Researcher: The target is a biotin/lipoyl-containing protein from Sulfolobaceae, possibly a single domain of it: MQVELKVPEDIWPRRRDWGGEVVSVYVKEGNEVNVGDLIAEVEIEKAILKILSQYKGRVVKVLVSEGDKITPGSVIAIIEV

The starting design is a 79-residue minibinder: DRKATYERESEDFVVTIIVEETDRFDVWNVVARVESKDGKKSKILAVMEFSGDFDEVEDFALDLLENVHDALIARRLNQ

A model of the two together, with the target as the first chain:
Amino acid sequence: MQVELKVPEDIWPRRRDWGGEVVSVYVKEGNEVNVGDLIAEVEIEKAILKILSQYKGRVVKVLVSEGDKITPGSVIAIIEV
Amino acid sequence: DRKATYERESEDFVVTIIVEETDRFDVWNVVARVESKDGKKSKILAVMEFSGDFDEVEDFALDLLENVHDALIARRLNQ
């Protein structure tokens, strides 16, 4: 079963468009991950949001690279669980 | 030393923002958590690093608290 690991949607202000930029990606296709493993970091204004895996499985695809712009709900990776 | 907690309560849940100083000057860990009022269920919503002095991270944490609380309330009304 494949699942999408996404940028969280619940933490953004409703009054402002929030956008961010990928500053680090720590996984490659084929890597094994556990719940809580750091997948990527995204810069949003003065904060770095840590994207942690919500799944135990294998990375099938990585959809972002350093410097990519992202928004809430952007897909970071696809995990085979 | 240098840890702060900010909470906002709703009908069914409590949102907590936890701010804790790292070993790097003016860099803070910021964690957003939601917990059911019966204490049986909790979830980490976001883990962040924030760069700035305490007044700045406090303002960030209070804004984040309001945003998360409002987003959770809106989700329930739309469900």
């Amino acid at each position: 079963m494949q699942v999408e690991l996404k940028v969280p949607e619940d933490i953004w202000p409703r009054r402002r468009d929030w956008g961010g930029e990928v500053v680090s990606v720590y996984v490659k296709e084929g890597n094994e991950v556990n719940v809580g493993d750091l997948i990527a970091e995204v810069e949003i204004e003065k904060a770095i949001l840590k994207i942690l895996s919500q799944y135990k499985g294998r990375v099938v695809k990585v959809l972002v690279s350093e410097g990519d712009k992202i928004t809430p709900g952007s897909v970071i990776a696809i995990i085979e669980v | 030393d240098r840890k702060a907690t900010y909470e906002r309560e709703s009908e069914d849940f409590v949102v907590t923002i936890i701010v804790e100083e790292t070993d790097r000057f003016d860099v803070w860990n910021v964690v957003a958590r939601v917990e059911s009022k019966d204490g049986k269920k909790s979830k980490i919503l976001a883990v962040m690093e924030f760069s700035g002095d305490f007044d700045e991270v406090e303002d960030f944490a209070l804004d984040l608290l309001e945003n998360v609380h409002d987003a959770l309330i809106a989700r329930r009304l739309n469900q």

How does it sit?

Modeller: All structures and binding outcomes here come from computation, and none is a measurement. The binder's fourth strand pairs with the target's Lys46 to Lys50 stretch through backbone hydrogen bonds from Val47, Glu49 and Ser51. Its helix lies along the target loop from Asp10 to Pro13. Salt bridges link binder Glu49, Glu56 and Arg75 to target Lys50, Lys46 and Asp10, respectively. This design is our parent sequence, the reference for each mutation until something improves on it.

Researcher: On the binder's helix, Asn67 rests against target Trp12 and Pro13, and Val68 against Ile11. What does Asn67Ala/Val68Thr do?

Modeller: Predicted affinity is about the same. Ala67 only grazes Ile11 and Pro13, and Thr68 grazes Asp10 and Ile11. The original packing here seems dispensable in this parent sequence.

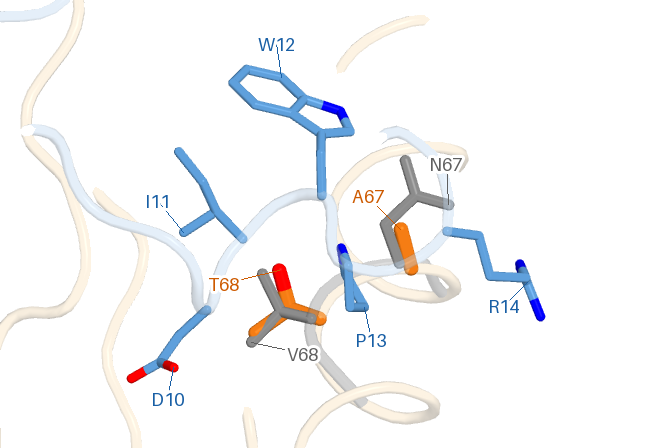
Asn67Ala/Val68Thr near target Asp10 to Arg14, with old side chains gray, new ones orange and target residues blue. The close-ups each come from a single predicted structure, whose polar contacts are dashed; only those that persist from model to model count as bonds in the text.

Researcher: And Val68Thr alone, at that contact with target Ile11?

Modeller: The modelled interaction holds steady. Threonine has valine's shape but carries a hydroxyl, and it hydrogen-bonds to the backbone of target Asp10. That may just offset the lost hydrophobic contact.

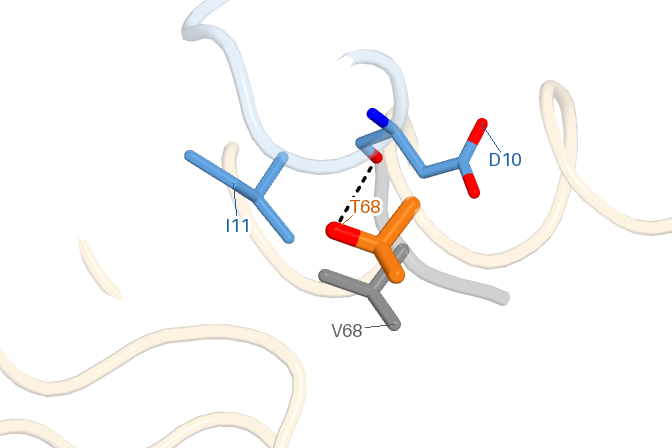
Val68Thr beside target Asp10 and Ile11.

Researcher: Binder Ser51, on the fourth strand, shares a backbone hydrogen bond with target Lys46. What about Ser51Thr?

Modeller: It is a comparable predicted binder. Thr51 keeps the bond, which uses only main-chain atoms and so presumably tolerates an extra methyl group.

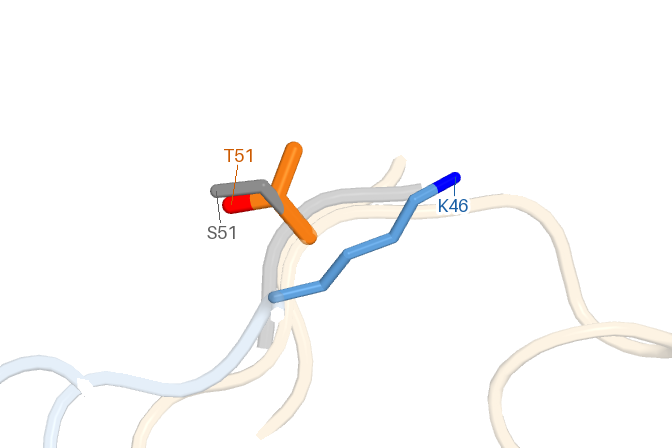
Ser51Thr beside target Lys46.

Researcher: Glu20, on the binder's second strand, has no consistent contact with the target. Does Glu20Ala matter?

Modeller: Predicted affinity hardly moves. Alanine makes no lasting contact either, so this charge is probably too remote to count.

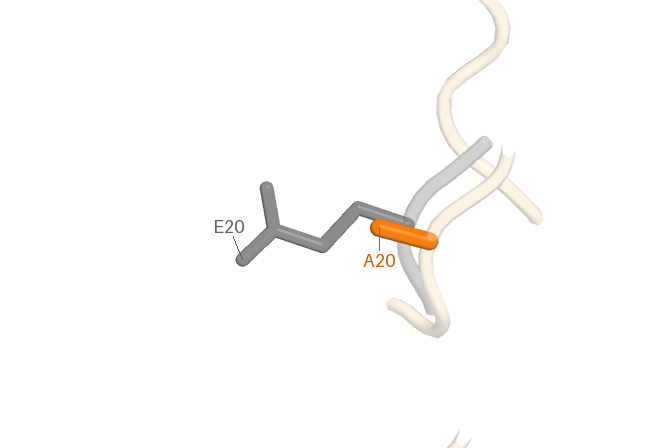
Glu20Ala, with no target residue close enough to draw.

Researcher: Binder Glu49 pairs with the backbone of target Ile48, lies against Lys50 and forms a salt bridge with it. How does Glu49Trp fare?

Modeller: The modelled interaction gets weaker. Trp49 keeps the backbone bond and still leans on Lys50, but a neutral ring cannot form the salt bridge. Losing the charge is a likely cause, though the added bulk could contribute.

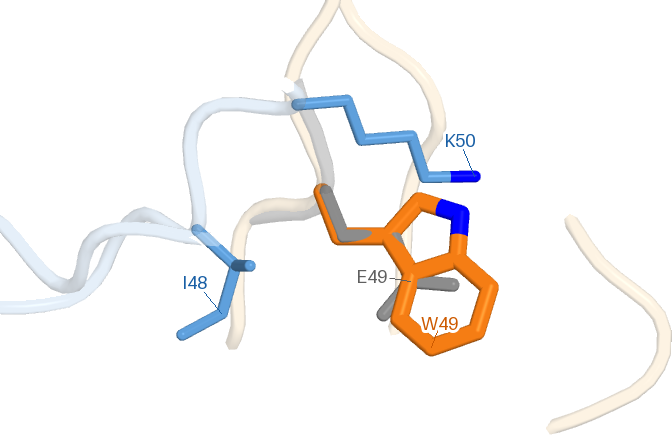
Glu49Trp with target Ile48 and Lys50.

Researcher: Ala74, on the binder's helix, makes no regular target contact. What happens with Ala74Glu?

Modeller: Predicted binding is essentially unchanged. Although target Arg14 is in the vicinity, Glu74 forms no stable contact, and proximity alone apparently earns nothing.

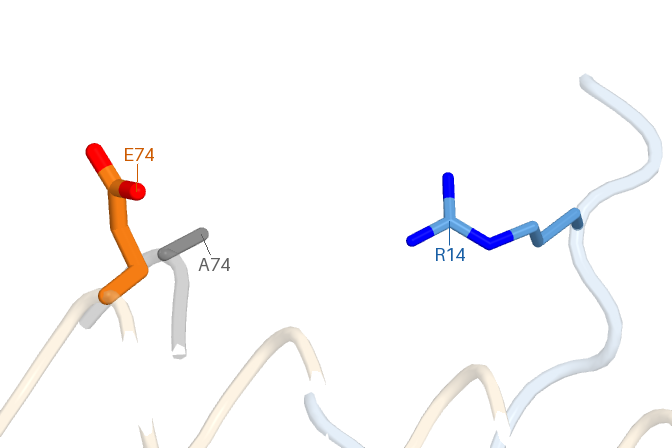
Ala74Glu near target Arg14.

Researcher: Leu72, on the same helix, just brushes target Asp10. And Leu72Met?

Modeller: Predicted affinity stays level. The more flexible methionine brushes Asp10 too, suggesting that either hydrophobic side chain serves at this margin.

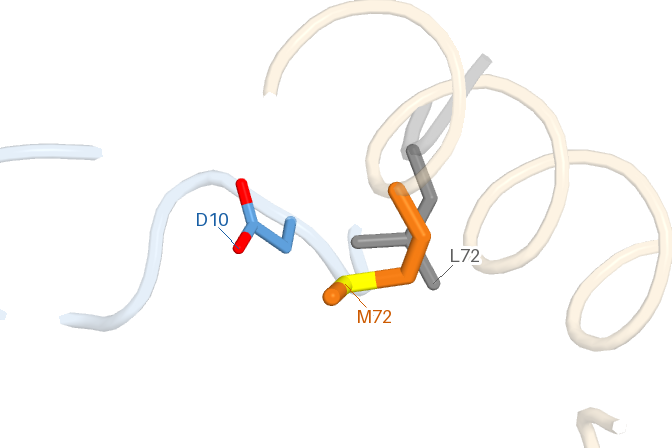
Leu72Met beside target Asp10.

Researcher: The binder's strand residue Phe50 lies against target Lys46, while helix residue Leu64 lightly touches Ile11. What comes of Phe50Leu/Leu64Ala?

Modeller: That design is a much poorer predicted binder. Leu50 touches Lys46 and Ala47, and Ala64 still skims Ile11, but binder Phe60 loses its contact with target Ala47. Both mutations remove hydrophobic bulk, perhaps loosening the support between strand and helix. Their effects cannot be separated.

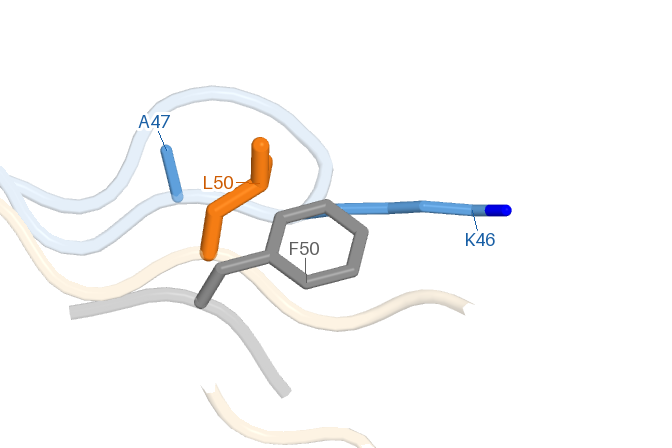
Phe50Leu with target Lys46 and Ala47.

Researcher: On the fourth strand, Leu45 grazes target Pro8 and Ile11, and Phe50 meets Lys46. What about Leu45Tyr/Phe50Tyr?

Modeller: The modelled interaction is about as strong as before. Tyr45 hydrogen-bonds to Asp10 and presses against it and Ile11, while Tyr50 contacts Lys46 and Ala47. Binder Asn67 slips off Pro13. Both rings seem to be accommodated, without a net gain.

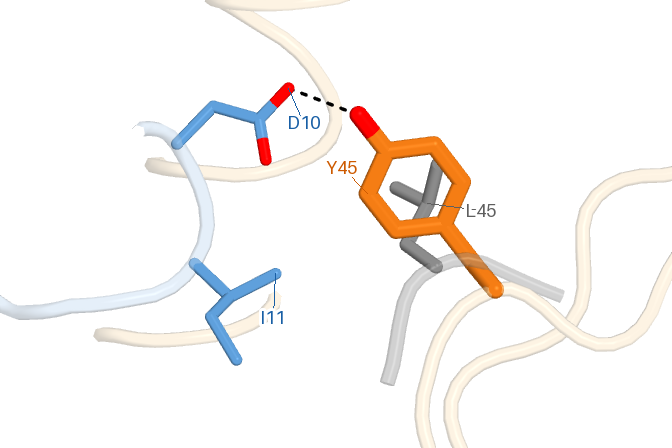
Leu45Tyr with target Asp10 and Ile11.

Researcher: What if Asn67Ala comes alone, trimming the helix residue that meets target Trp12 and Pro13?

Modeller: There is little change in predicted affinity. Ala67 keeps the Pro13 contact and gives up Trp12, so the amide appears to add little here. The salt bridge from binder Glu49 to Lys50 also drops out, a caution against treating it as indispensable.

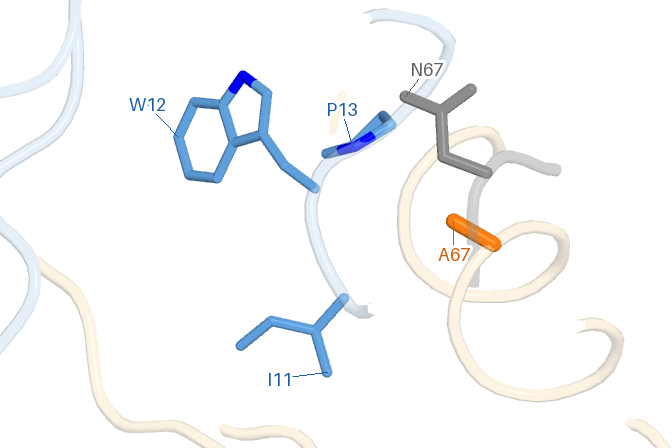
Asn67Ala with target Ile11, Trp12 and Pro13.

Researcher: And Asn67Val, at that same spot by Trp12 and Pro13?

Modeller: It is a similar predicted binder. Val67 nestles against target Ile11, Trp12 and Pro13. A nonpolar side chain suits those neighbours chemically, but the broader contact brings no evident benefit.

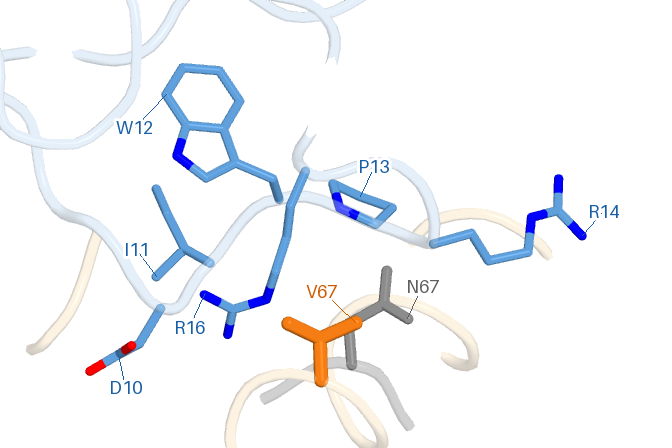
Asn67Val among target Asp10 to Arg14 and Arg16.

Researcher: The starting design is still the parent sequence, with helix residues Val68 against target Ile11 and Ala71 against Asp10. What does Val68Thr/Ala71Asn do?

Modeller: Predicted affinity increases, and this becomes the parent sequence. Thr68 stays against Ile11, while Asn71 keeps the Asp10 contact and hydrogen-bonds to the backbones of Asp10 and Trp12. An amide can both donate and accept hydrogen bonds, which suits a loop's exposed main chain. Since Val68Thr alone is neutral, Asn71 probably drives the gain, though it may need Thr68 beside it.

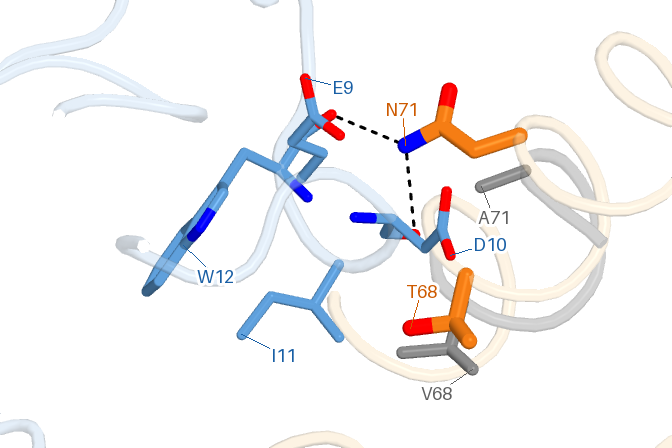
Val68Thr/Ala71Asn along target Glu9 to Trp12.

Researcher: Asp63, earlier in the binder's helix, has no persistent target contact. What about Asp63Ile?

Modeller: The modelled interaction gets stronger, so Ile63 joins Thr68 and Asn71 in the parent sequence. It lies against target Arg14 and Arg15. Arginine has a hydrocarbon stretch beneath its charged tip, which plausibly gives isoleucine a surface to rest on. Elsewhere, binder Lys43 gains a salt bridge to Asp10, Leu45 settles against Asp10 and Phe50 reaches Ala47, while a few other contacts fade.

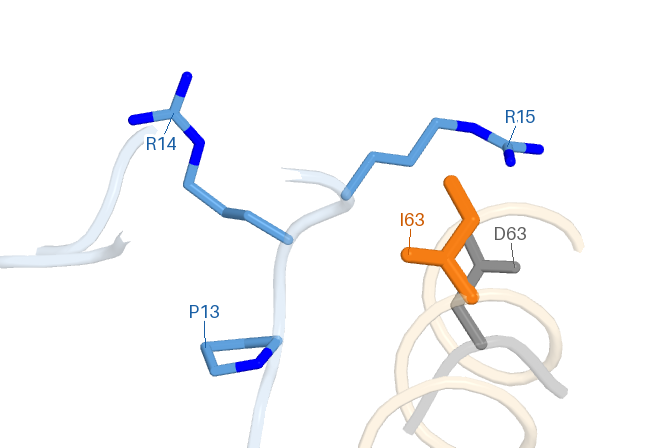
Asp63Ile with target Pro13, Arg14 and Arg15.

Researcher: With Ile63 now against those arginines, what happens on changing to its isomer, Ile63Leu?

Modeller: Predicted affinity decreases sharply. Leu63 finds no lasting contact, and binder Lys43 and Leu45 lose hold of Asp10. Hydrophobicity alone is evidently insufficient. Isoleucine branches closer to the backbone, and that shape may be what fits.

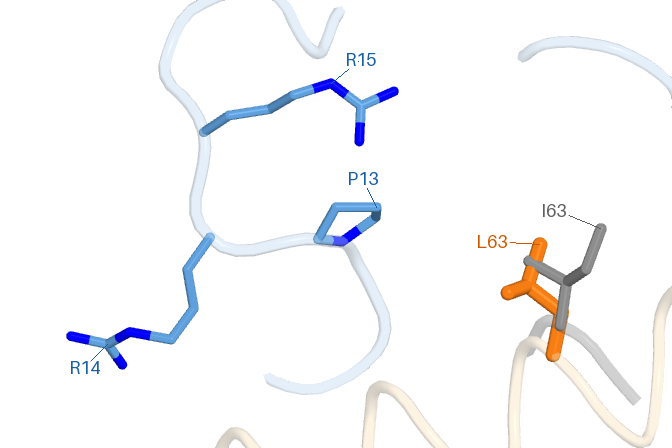
Ile63Leu with target Pro13, Arg14 and Arg15.

Researcher: In this parent sequence, helix residue Asn67 touches target Trp12 and hydrogen-bonds to the Arg14 backbone. Arg75 lies against Glu9 and forms a salt bridge with Asp10. How does Asn67Gln/Arg75Lys fare?

Modeller: It is a far poorer predicted binder. Gln67 bonds to the Ile11 backbone instead and touches Pro13. Lys75 keeps the salt bridge but leaves Glu9, and the Lys43 and Leu45 contacts with Asp10 disappear. Similar chemistry with a different reach may unsettle the loop's fit, but either mutation could be responsible.

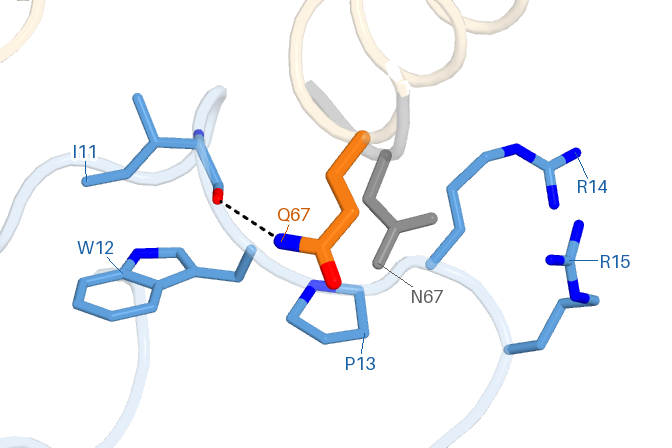
Asn67Gln with target Ile11 to Arg15.

Researcher: Binder Glu49 pairs with target Ile48 and both touches Lys50 and forms a salt bridge to it, while Ile63 meets Arg14 and Arg15. What about Glu49Asp/Ile63Asp?

Modeller: The modelled interaction gets much weaker. The shorter Asp49 keeps the backbone bond and salt bridge but no longer lies along Lys50. Asp63 makes no sustained contact, despite the positive charges nearby. Undoing the earlier gain at 63 probably explains part of the drop, and Asp49's share is unknown.

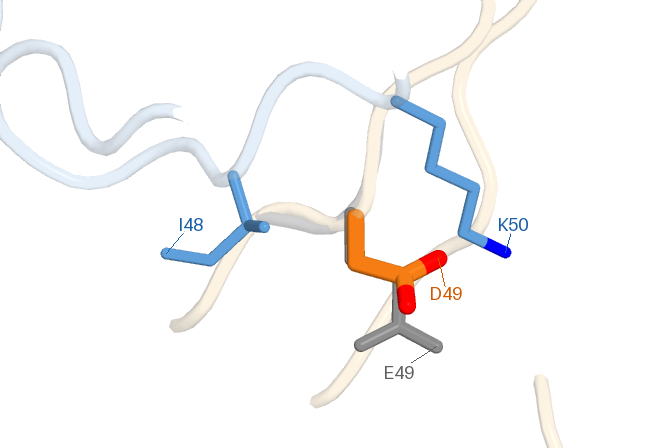
Glu49Asp with target Ile48 and Lys50.

Researcher: Ala32, on the binder's third strand, only skims target Ile11. What does Ala32Gly do?

Modeller: Predicted affinity decreases steeply. Gly32 still skims Ile11, so the local contact doesn't explain it. Glycine is flexible and a poor strand former, and may undermine the binder's sheet. In keeping with that, fourth-strand residues Lys43 and Leu45 lose Asp10, and Met48 loses target Ile48.

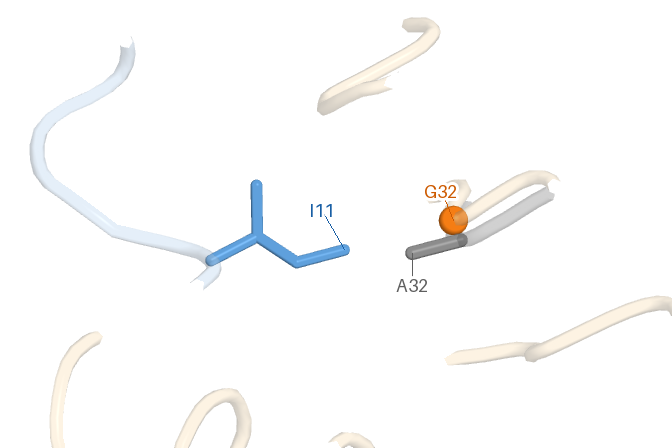
Ala32Gly near target Ile11.

Researcher: Back at binder Asn67, with its Trp12 contact and its bond to the Arg14 backbone, what about Asn67Glu?

Modeller: The result is a much poorer predicted binder. Glu67 forms a salt bridge with target Arg15 and touches Pro13, but asparagine's contacts are gone. Binder Ile63 also loses Arg14, and Phe60 loses Pro13. The new charge pair apparently cannot repay that disruption. Alanine and valine are tolerated in the starting design, so either this longer side chain fits badly or the position has become more selective.

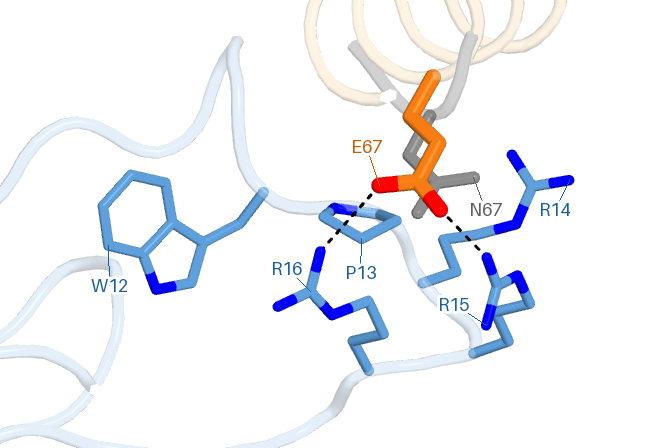
Asn67Glu with target Trp12 to Arg16.

Researcher: Binder Phe50 on the strand contacts target Lys46 and Ala47, and Phe60 on the helix contacts Pro13 and Ala47. What comes of Phe50Met/Phe60Leu?

Modeller: The modelled interaction gets far weaker. Met50 retains only Lys46, Leu60 scarcely reaches Ala47, and binder Ser51 loses its backbone bond to Lys46. The two rings may fill the space around Ala47 and steady the strand pairing, although neither mutation is seen alone.

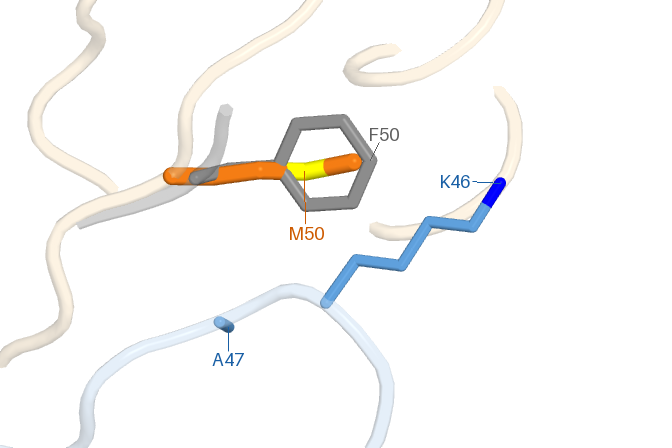
Phe50Met with target Lys46 and Ala47.

Researcher: Which design comes out best overall?

Modeller: The one carrying Asp63Ile/Val68Thr/Ala71Asn, a far better predicted binder than the start, with a confidently modelled interface: DRKATYERESEDFVVTIIVEETDRFDVWNVVARVESKDGKKSKILAVMEFSGDFDEVEDFALILLENTHDNLIARRLNQ

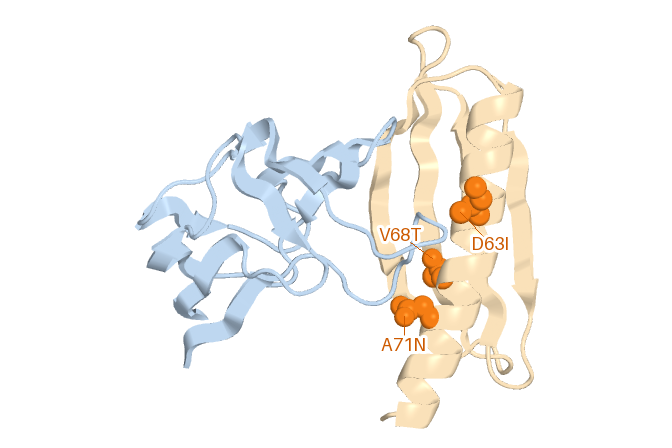
The whole final complex, with the target pale blue, the binder pale orange and side chains that differ from the start as orange spheres.

Researcher: So what does this target want from a binder?

Modeller: The predictions favor a strand paired with target Lys46 to Lys50 through binder positions 47, 49 and 51, flanked by glutamates at 49 and 56 for the two lysines. They also favor aromatic rings at binder 50 and 60 near target Ala47, and leucine at 64, though that evidence comes from paired mutations.

Along the target's Glu9 to Arg15 loop, the preferred helix has isoleucine at 63 against the arginines, with Asn67, Thr68 and Asn71 hydrogen-bonding to the loop's backbone. Binder Lys43 and Arg75 supply positive charge for target Asp10.

The predictions argue against leucine or aspartate at 63, glutamate at 67, tryptophan at 49 and glycine at 32. They also discourage combining Gln67 with Lys75, or shrinking position 50 together with 60 or 64. Close fit to the loop and a well-supported strand appear to matter more than adding charges near the target's arginines.